# An antibody Fv against UPF0102 protein DCR65_00525

The starting design is an antibody Fv that sits across a helix, a strand and the adjoining loops of its target, the gammaproteobacterial UPF0102 protein DCR65_00525. All structures and binding effects here are computed, not measured.

Target: MTRHVEPPAPPADQRHARGRAAEQAALTAAESAGFSLVARNYRCRRGEIDLILTDQGVLVFVEVRYRSHPAFGDGAASITATKRRRIIAAATHFLGTCYRRTLPPCRFDVVSVSPPNYRVDWIRNAFGLDF

Starting Fv: VH: QVQLVQSGAEVKKPGSSVKVSCKASGGTLSDYYIHWVRQAPGQGLEWMGGIFFEEGITDYNQRFKGRVTITADESTSTAYMELSSLRSEDTAVYYCARSAVPFWWLGPLEYWGQGTLVTVSS VL: DIVMTQTPLSLSVTPGQPASISCRSSQSLPKSAGNILLHWYLQKPGQSPQLLIYFVSKRASGVPDRFSGSGSGTDFTLKISRVEAEDVGVYYCMQQQENPSTFGQGTKLEIK

Numbering runs sequentially along each chain. Heavy CDR-H3 lays aromatic side chains against the target helix around T92, while heavy D31 and E54 form salt bridges with target R46. Light CDR-L1 hydrogen-bonds to the strand at target C106, beside the hydrophobic target residues L103, F108 and L129. Each design below is compared with the template, the best design so far, which is initially this Fv.

## The arginine loop and the CDR3 loops

The first design carries heavy D31Q, replacing the aspartate that pairs with target R46. Predicted affinity stays about level, and the swap is not kept. Glutamine only grazes R46, which suggests that this salt bridge is dispensable.

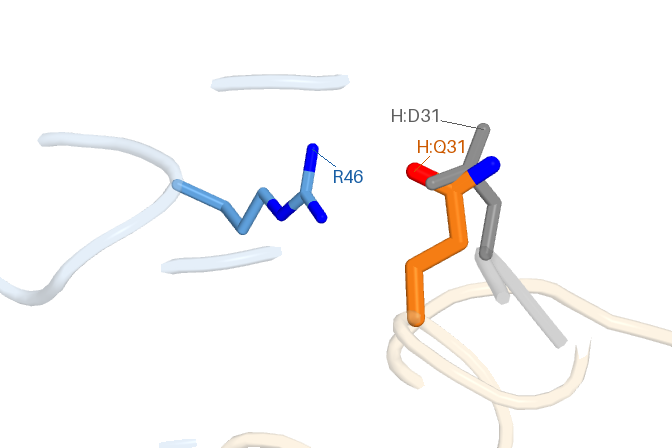
Heavy D31Q beside target R46, with the old side chain in gray, the new in orange and the target in blue. In every panel, a dashed line is a polar contact in that particular model; only those that persist from model to model count as bonds in the text.

Next, heavy F103I is paired with light Q97I. The phenylalanine rests on target R46, R85 and A89, with a backbone hydrogen bond to T92, and the glutamine bonds to the backbone of target L103. The pair is computed to be roughly neutral, so the template stands. The Fv shifts, putting heavy I103 against target T92 and F131 and light I97 against target L103. New packing may offset the lost contacts.

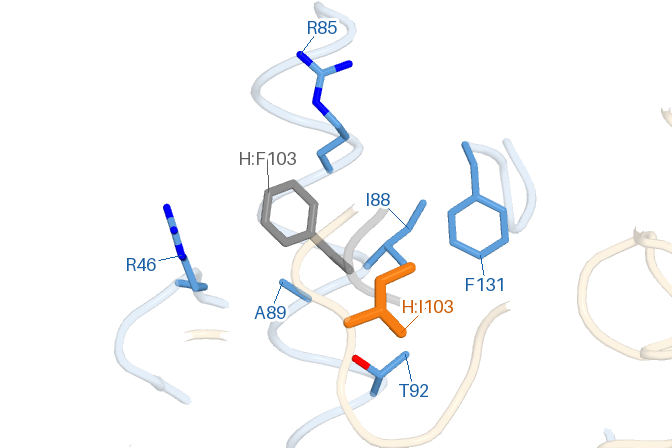
Heavy F103I among target R46, R85, A89, T92 and F131.

Light E98H changes a glutamate that just brushes target T102. Predicted binding hardly moves, and glutamate stays. Histidine makes fuller contact with T102, apparently to little benefit.

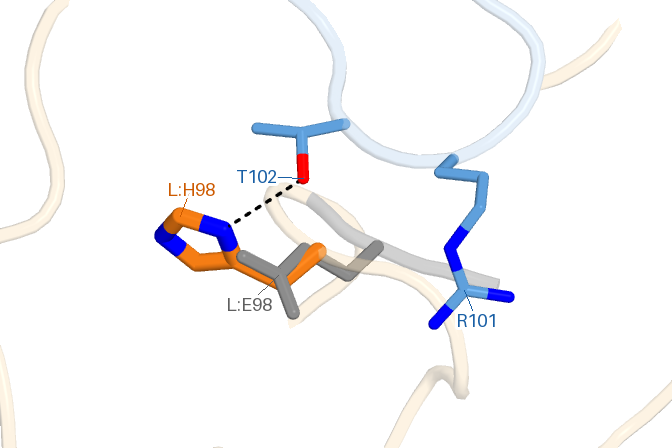
Light E98H with target R101 and T102.

## CDR-L1 at the strand

Light A33H replaces an alanine that nestles against target F108 and L129 and shares a backbone hydrogen bond with C106. The swap is predicted to weaken binding and is dropped. No reliable pose emerges, so contacts cannot explain it, though a polar ring may suit this greasy patch poorly.

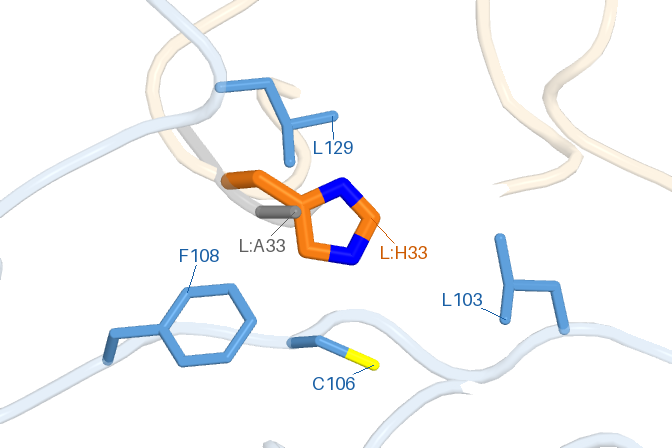
Light A33H near target C106, F108 and L129.

Its neighbor, light S32, touches target L103 and hydrogen-bonds to the backbone of P104. With light S32W, predicted affinity is essentially unchanged, and the template stays. Tryptophan spreads across target L95, L103, C106 and L129, but the hydrogen bond goes and heavy W104 loses target L103. The gains and losses may cancel.

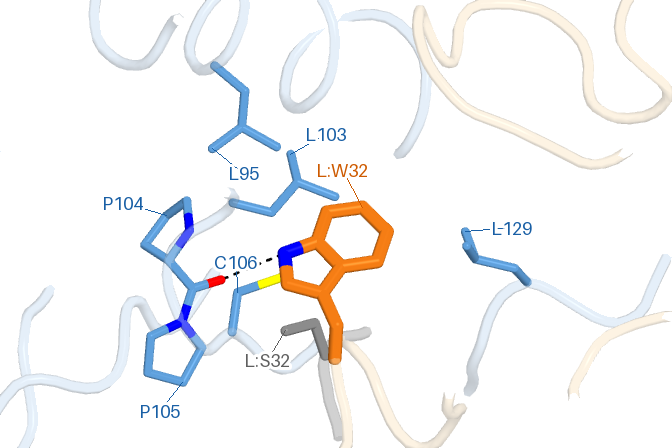
Light S32W with target L95, L103, P104, C106 and L129.

Another design changes the same serine with light S32E and adds heavy E55D, shortening a glutamate that lies against target H93. The modelled interface deteriorates sharply, and both swaps are discarded. There is no dependable pose to inspect. A carboxylate beside target L103 could be costly to strip of water, but the two effects cannot be separated.

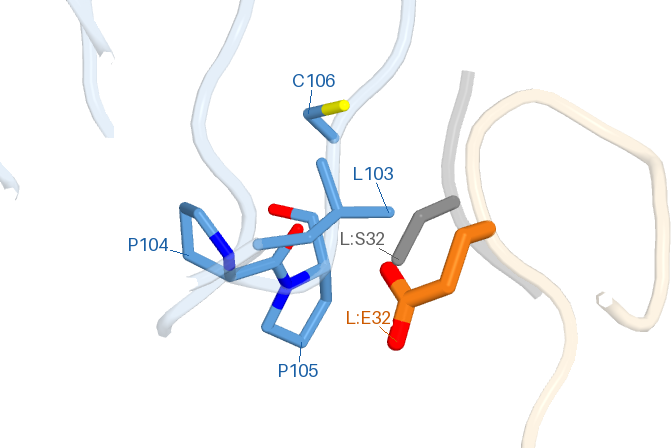
Light S32E beside target L103, P104, P105 and C106.

## Between the helix and the target's L103 loop

Heavy D59E lengthens an aspartate with no consistent target contact. Predicted affinity falls, so aspartate is retained. Glutamate only just reaches target R100, and the contacts offer no clear reason for the decline.

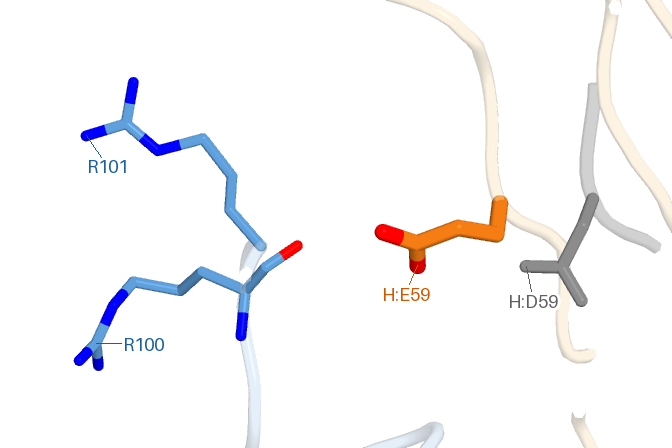
Heavy D59E near target R100 and R101.

Heavy L106N puts an amide in place of a leucine that skims target L103. It is computed to be strongly unfavorable and is set aside. The Fv can no longer be placed with confidence. Since leucine touches so little of the target, its hydrophobic bulk may serve mainly to hold CDR-H3 in shape.

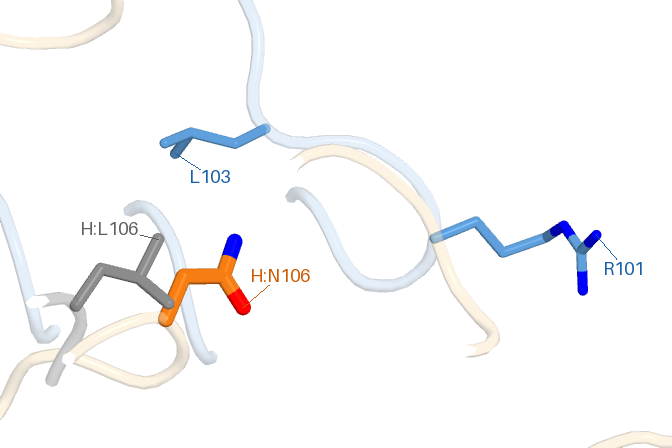
Heavy L106N with target R101 and L103.

Heavy W105N and light A33F come together, changing a tryptophan on target T92 and the alanine against target F108 and L129. Predicted binding is about the same, and neither is adopted. Phenylalanine keeps the backbone bond and contacts target F61, L95, C106, R107 and F108, so a ring can fit here. Meanwhile, asparagine scarcely reaches T92, and light K58 loses its salt bridge to target D130, possibly offsetting the added packing.

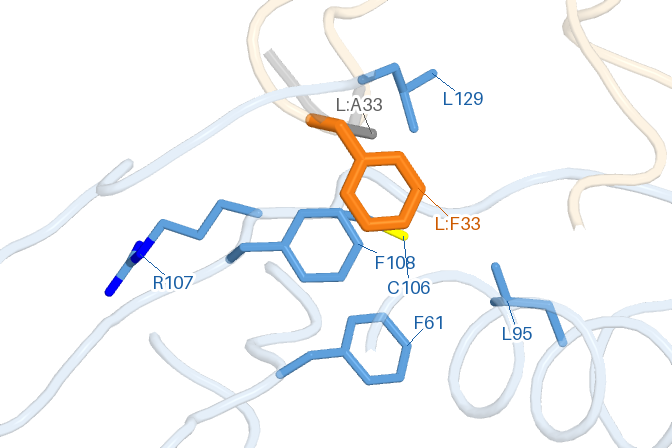
Light A33F among target F61, L95, C106, R107 and F108.

Light S32I again replaces the serine that touches target L103 and bonds to P104. This swap is predicted to strengthen binding, and the design becomes the template. Isoleucine gives up the hydrogen bond and settles against target L103 and C106. Elsewhere, heavy D31 gains a salt bridge to target R45. Given the neutral tryptophan result, a moderately sized hydrophobe seems to suit this spot better than sheer bulk.

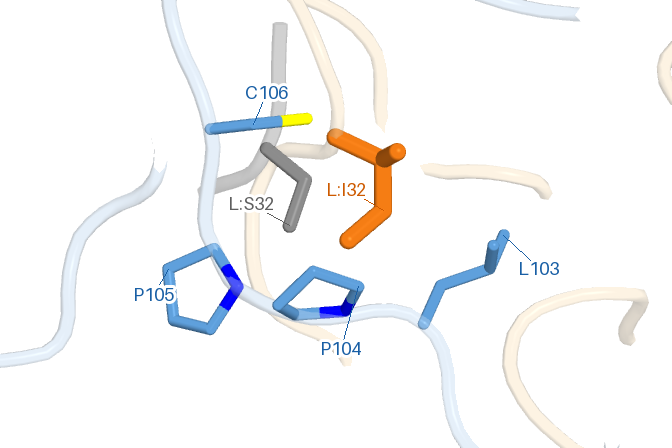
Light S32I beside target L103, P104, P105 and C106.

In this template, heavy W105 lies against target G96 and L103, and the next swap is heavy W105I. Predicted affinity rises, so it is carried forward with light S32I. Isoleucine keeps the L103 contact, while heavy F52, E54 and I57 gain packing against target T92, R46 and G96, respectively. The smaller side chain probably lets CDR-H2 sit closer.

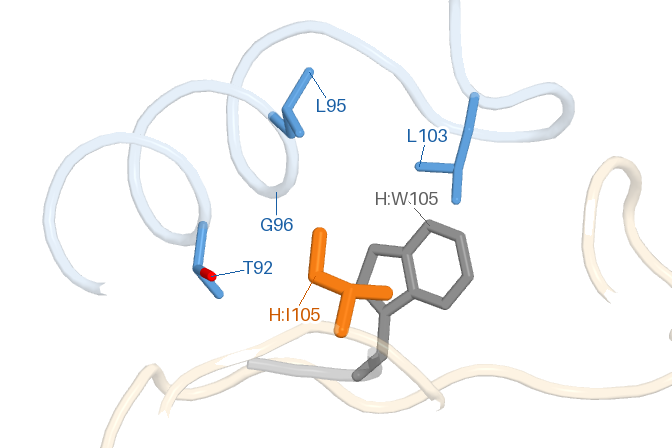
Heavy W105I with target T92, L95, G96 and L103.

Heavy I105V then trims one carbon from that isoleucine on target L103. The modelled interface deteriorates, and isoleucine remains. Valine contacts target T92 instead, suggesting that it is too short to reach L103.

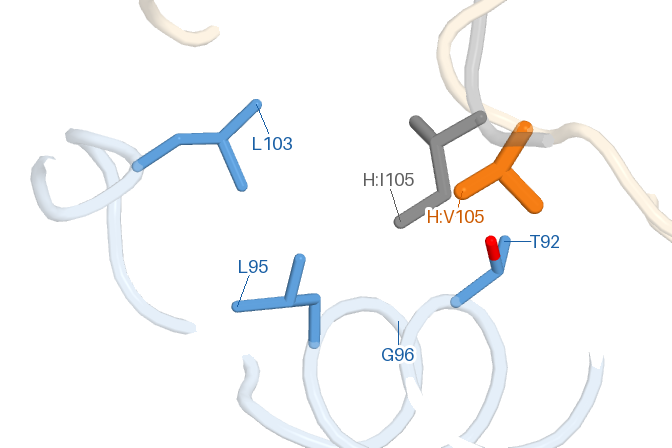
Heavy I105V with target T92, L95, G96 and L103.

## Around CDR-L3

Heavy L106I is combined with light E98Q. Both original residues make only glancing contact, the leucine with target L103 and the glutamate with target R101 and T102. The pair is computed to be favorable, and both enter the template. Isoleucine still just skims L103, whereas glutamine leans on R101 and hydrogen-bonds to T102. An amide can both donate and accept hydrogen bonds, which may help on this polar loop, but neither swap is tested alone.

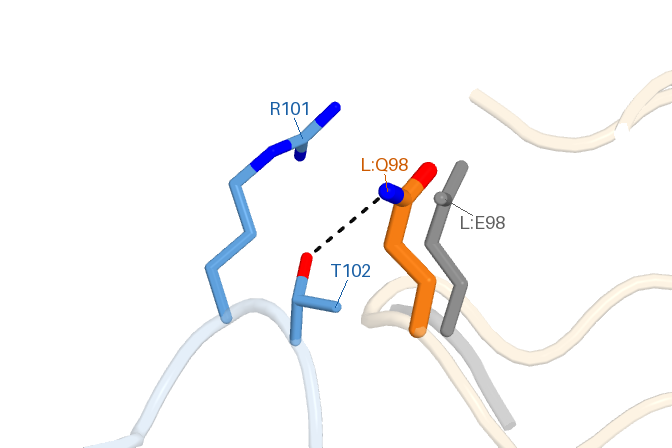
Light E98Q beside target R101 and T102.

Light Q96L replaces a glutamine in marginal contact with target L103. Predicted affinity falls steeply, and the swap is rejected. Leucine lies against target R101, while heavy F52 and E55 lose target T92 and heavy F103 loses target R85. Losses on the other chain suggest that the glutamine helps set how the whole Fv sits.

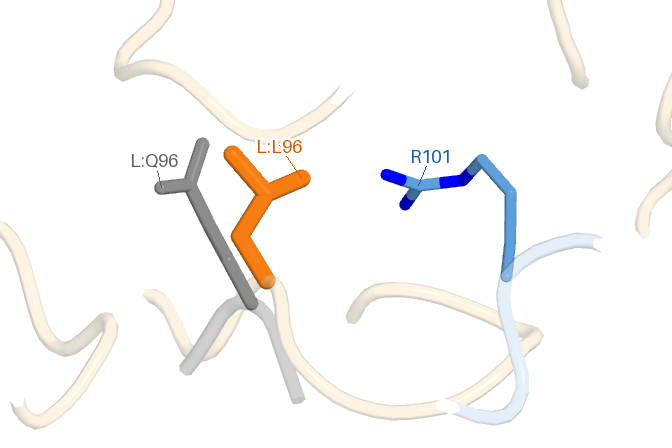
Light Q96L near target R101.

## The patch around target L129 and F131

Heavy V101I enlarges a valine that touches target L129 and F131. The modelled interface is neither better nor worse, so valine stays. Isoleucine holds L129 but loses F131, and its extra carbon seems to add nothing useful.

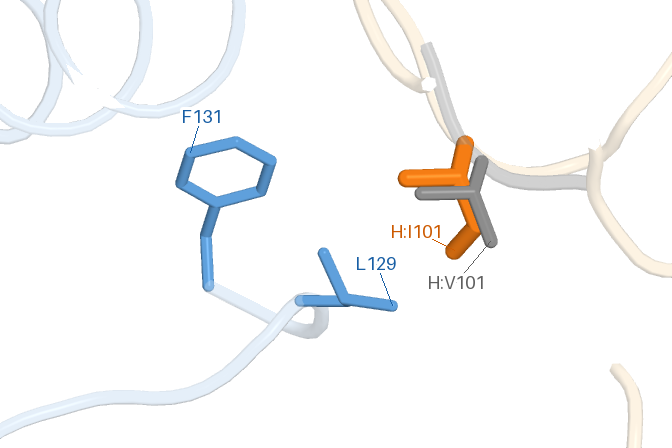
Heavy V101I with target L129 and F131.

Heavy E55D and light A33F are now tried together. The glutamate rests on target T92, and the alanine still sits against target F108 and L129. The combination is predicted to weaken binding and is not kept. Phenylalanine again makes broad contact, but aspartate has no steady partner, heavy W104 leaves target I88, and heavy I105 loses a backbone hydrogen bond to target T92. A looser fit along the helix may be the cause, and either swap could produce it.

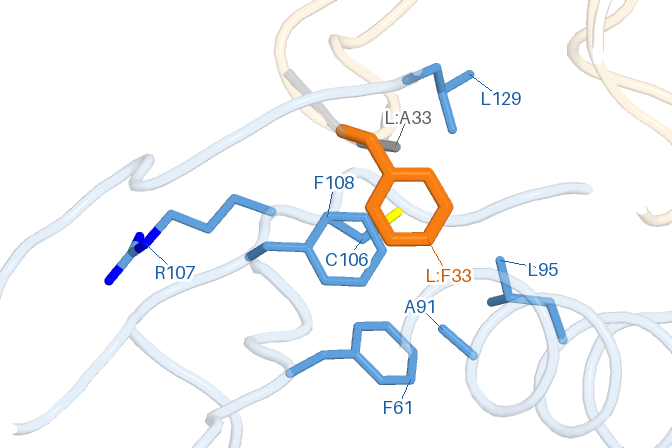
Light A33F among target F61, L95, C106, R107, F108 and L129.

Heavy A100E and heavy P102G change an alanine with no regular target contact and a proline resting on target F131. Predicted affinity falls a long way, and the template is retained. No trustworthy pose is available. Glycine may loosen CDR-H3, or the added charge may sit badly near the loop's base.

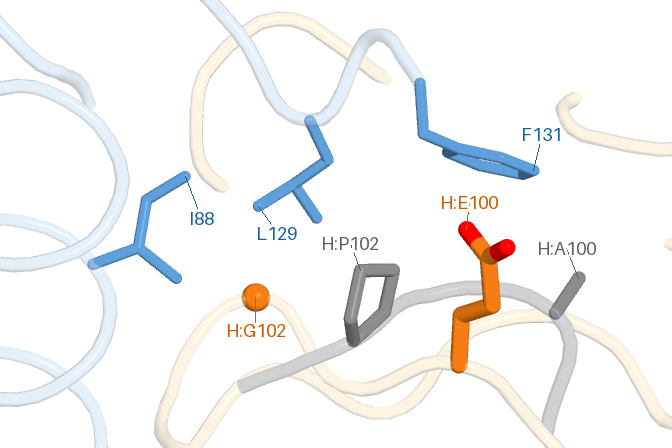
Heavy P102G and A100E laid onto the template's pose, with target I88, L129 and F131.

## The whole interface

The best design overall carries light S32I, light E98Q, heavy W105I and heavy L106I. Its predicted binding is far better than that of the starting Fv, and its interface is modelled with confidence.

Best design: VH: QVQLVQSGAEVKKPGSSVKVSCKASGGTLSDYYIHWVRQAPGQGLEWMGGIFFEEGITDYNQRFKGRVTITADESTSTAYMELSSLRSEDTAVYYCARSAVPFWIIGPLEYWGQGTLVTVSS VL: DIVMTQTPLSLSVTPGQPASISCRSSQSLPKIAGNILLHWYLQKPGQSPQLLIYFVSKRASGVPDRFSGSGSGTDFTLKISRVEAEDVGVYYCMQQQQNPSTFGQGTKLEIK

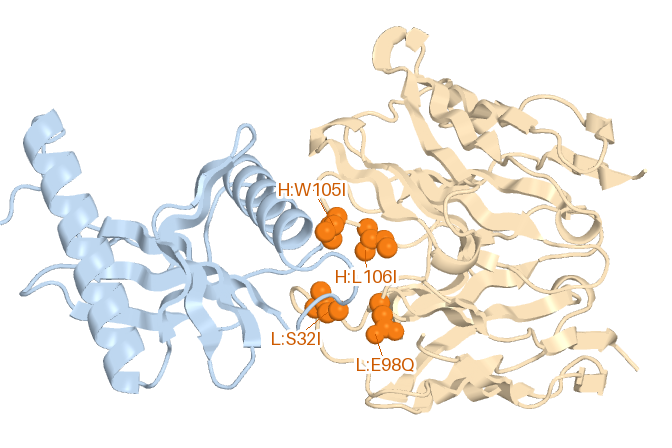
The final complex, with the target in pale blue, the Fv in pale orange and the side chains changed from the start as orange spheres.

The predictions favor medium-sized aliphatic side chains around target L103. Isoleucine at light 32 and at heavy 105 has the clearest support, since each improves predicted binding as a single swap. Hydrophobic isoleucine at heavy 106 and polar glutamine at light 98 are favored as a pair. Around them, heavy F103 and W104 cover the helix, heavy V101 and P102 meet target F131, and the CDR-L1 backbone bonds to target C106, with alanine sufficient at light 33. Acidic heavy D31, E54 and D59 pair with target arginines, although the charge at heavy 31 appears optional.

The predictions argue against asparagine at heavy 106, leucine at light 96, histidine at light 33, valine at heavy 105 and glutamate at heavy 59. Less certainly, because these come only in pairs, they discourage negative charge at light 32 or heavy 100, a shorter acid at heavy 55 and glycine at heavy 102. Overall, they favor a snug hydrophobic fit at target L103 that leaves the heavy chain seated on the helix.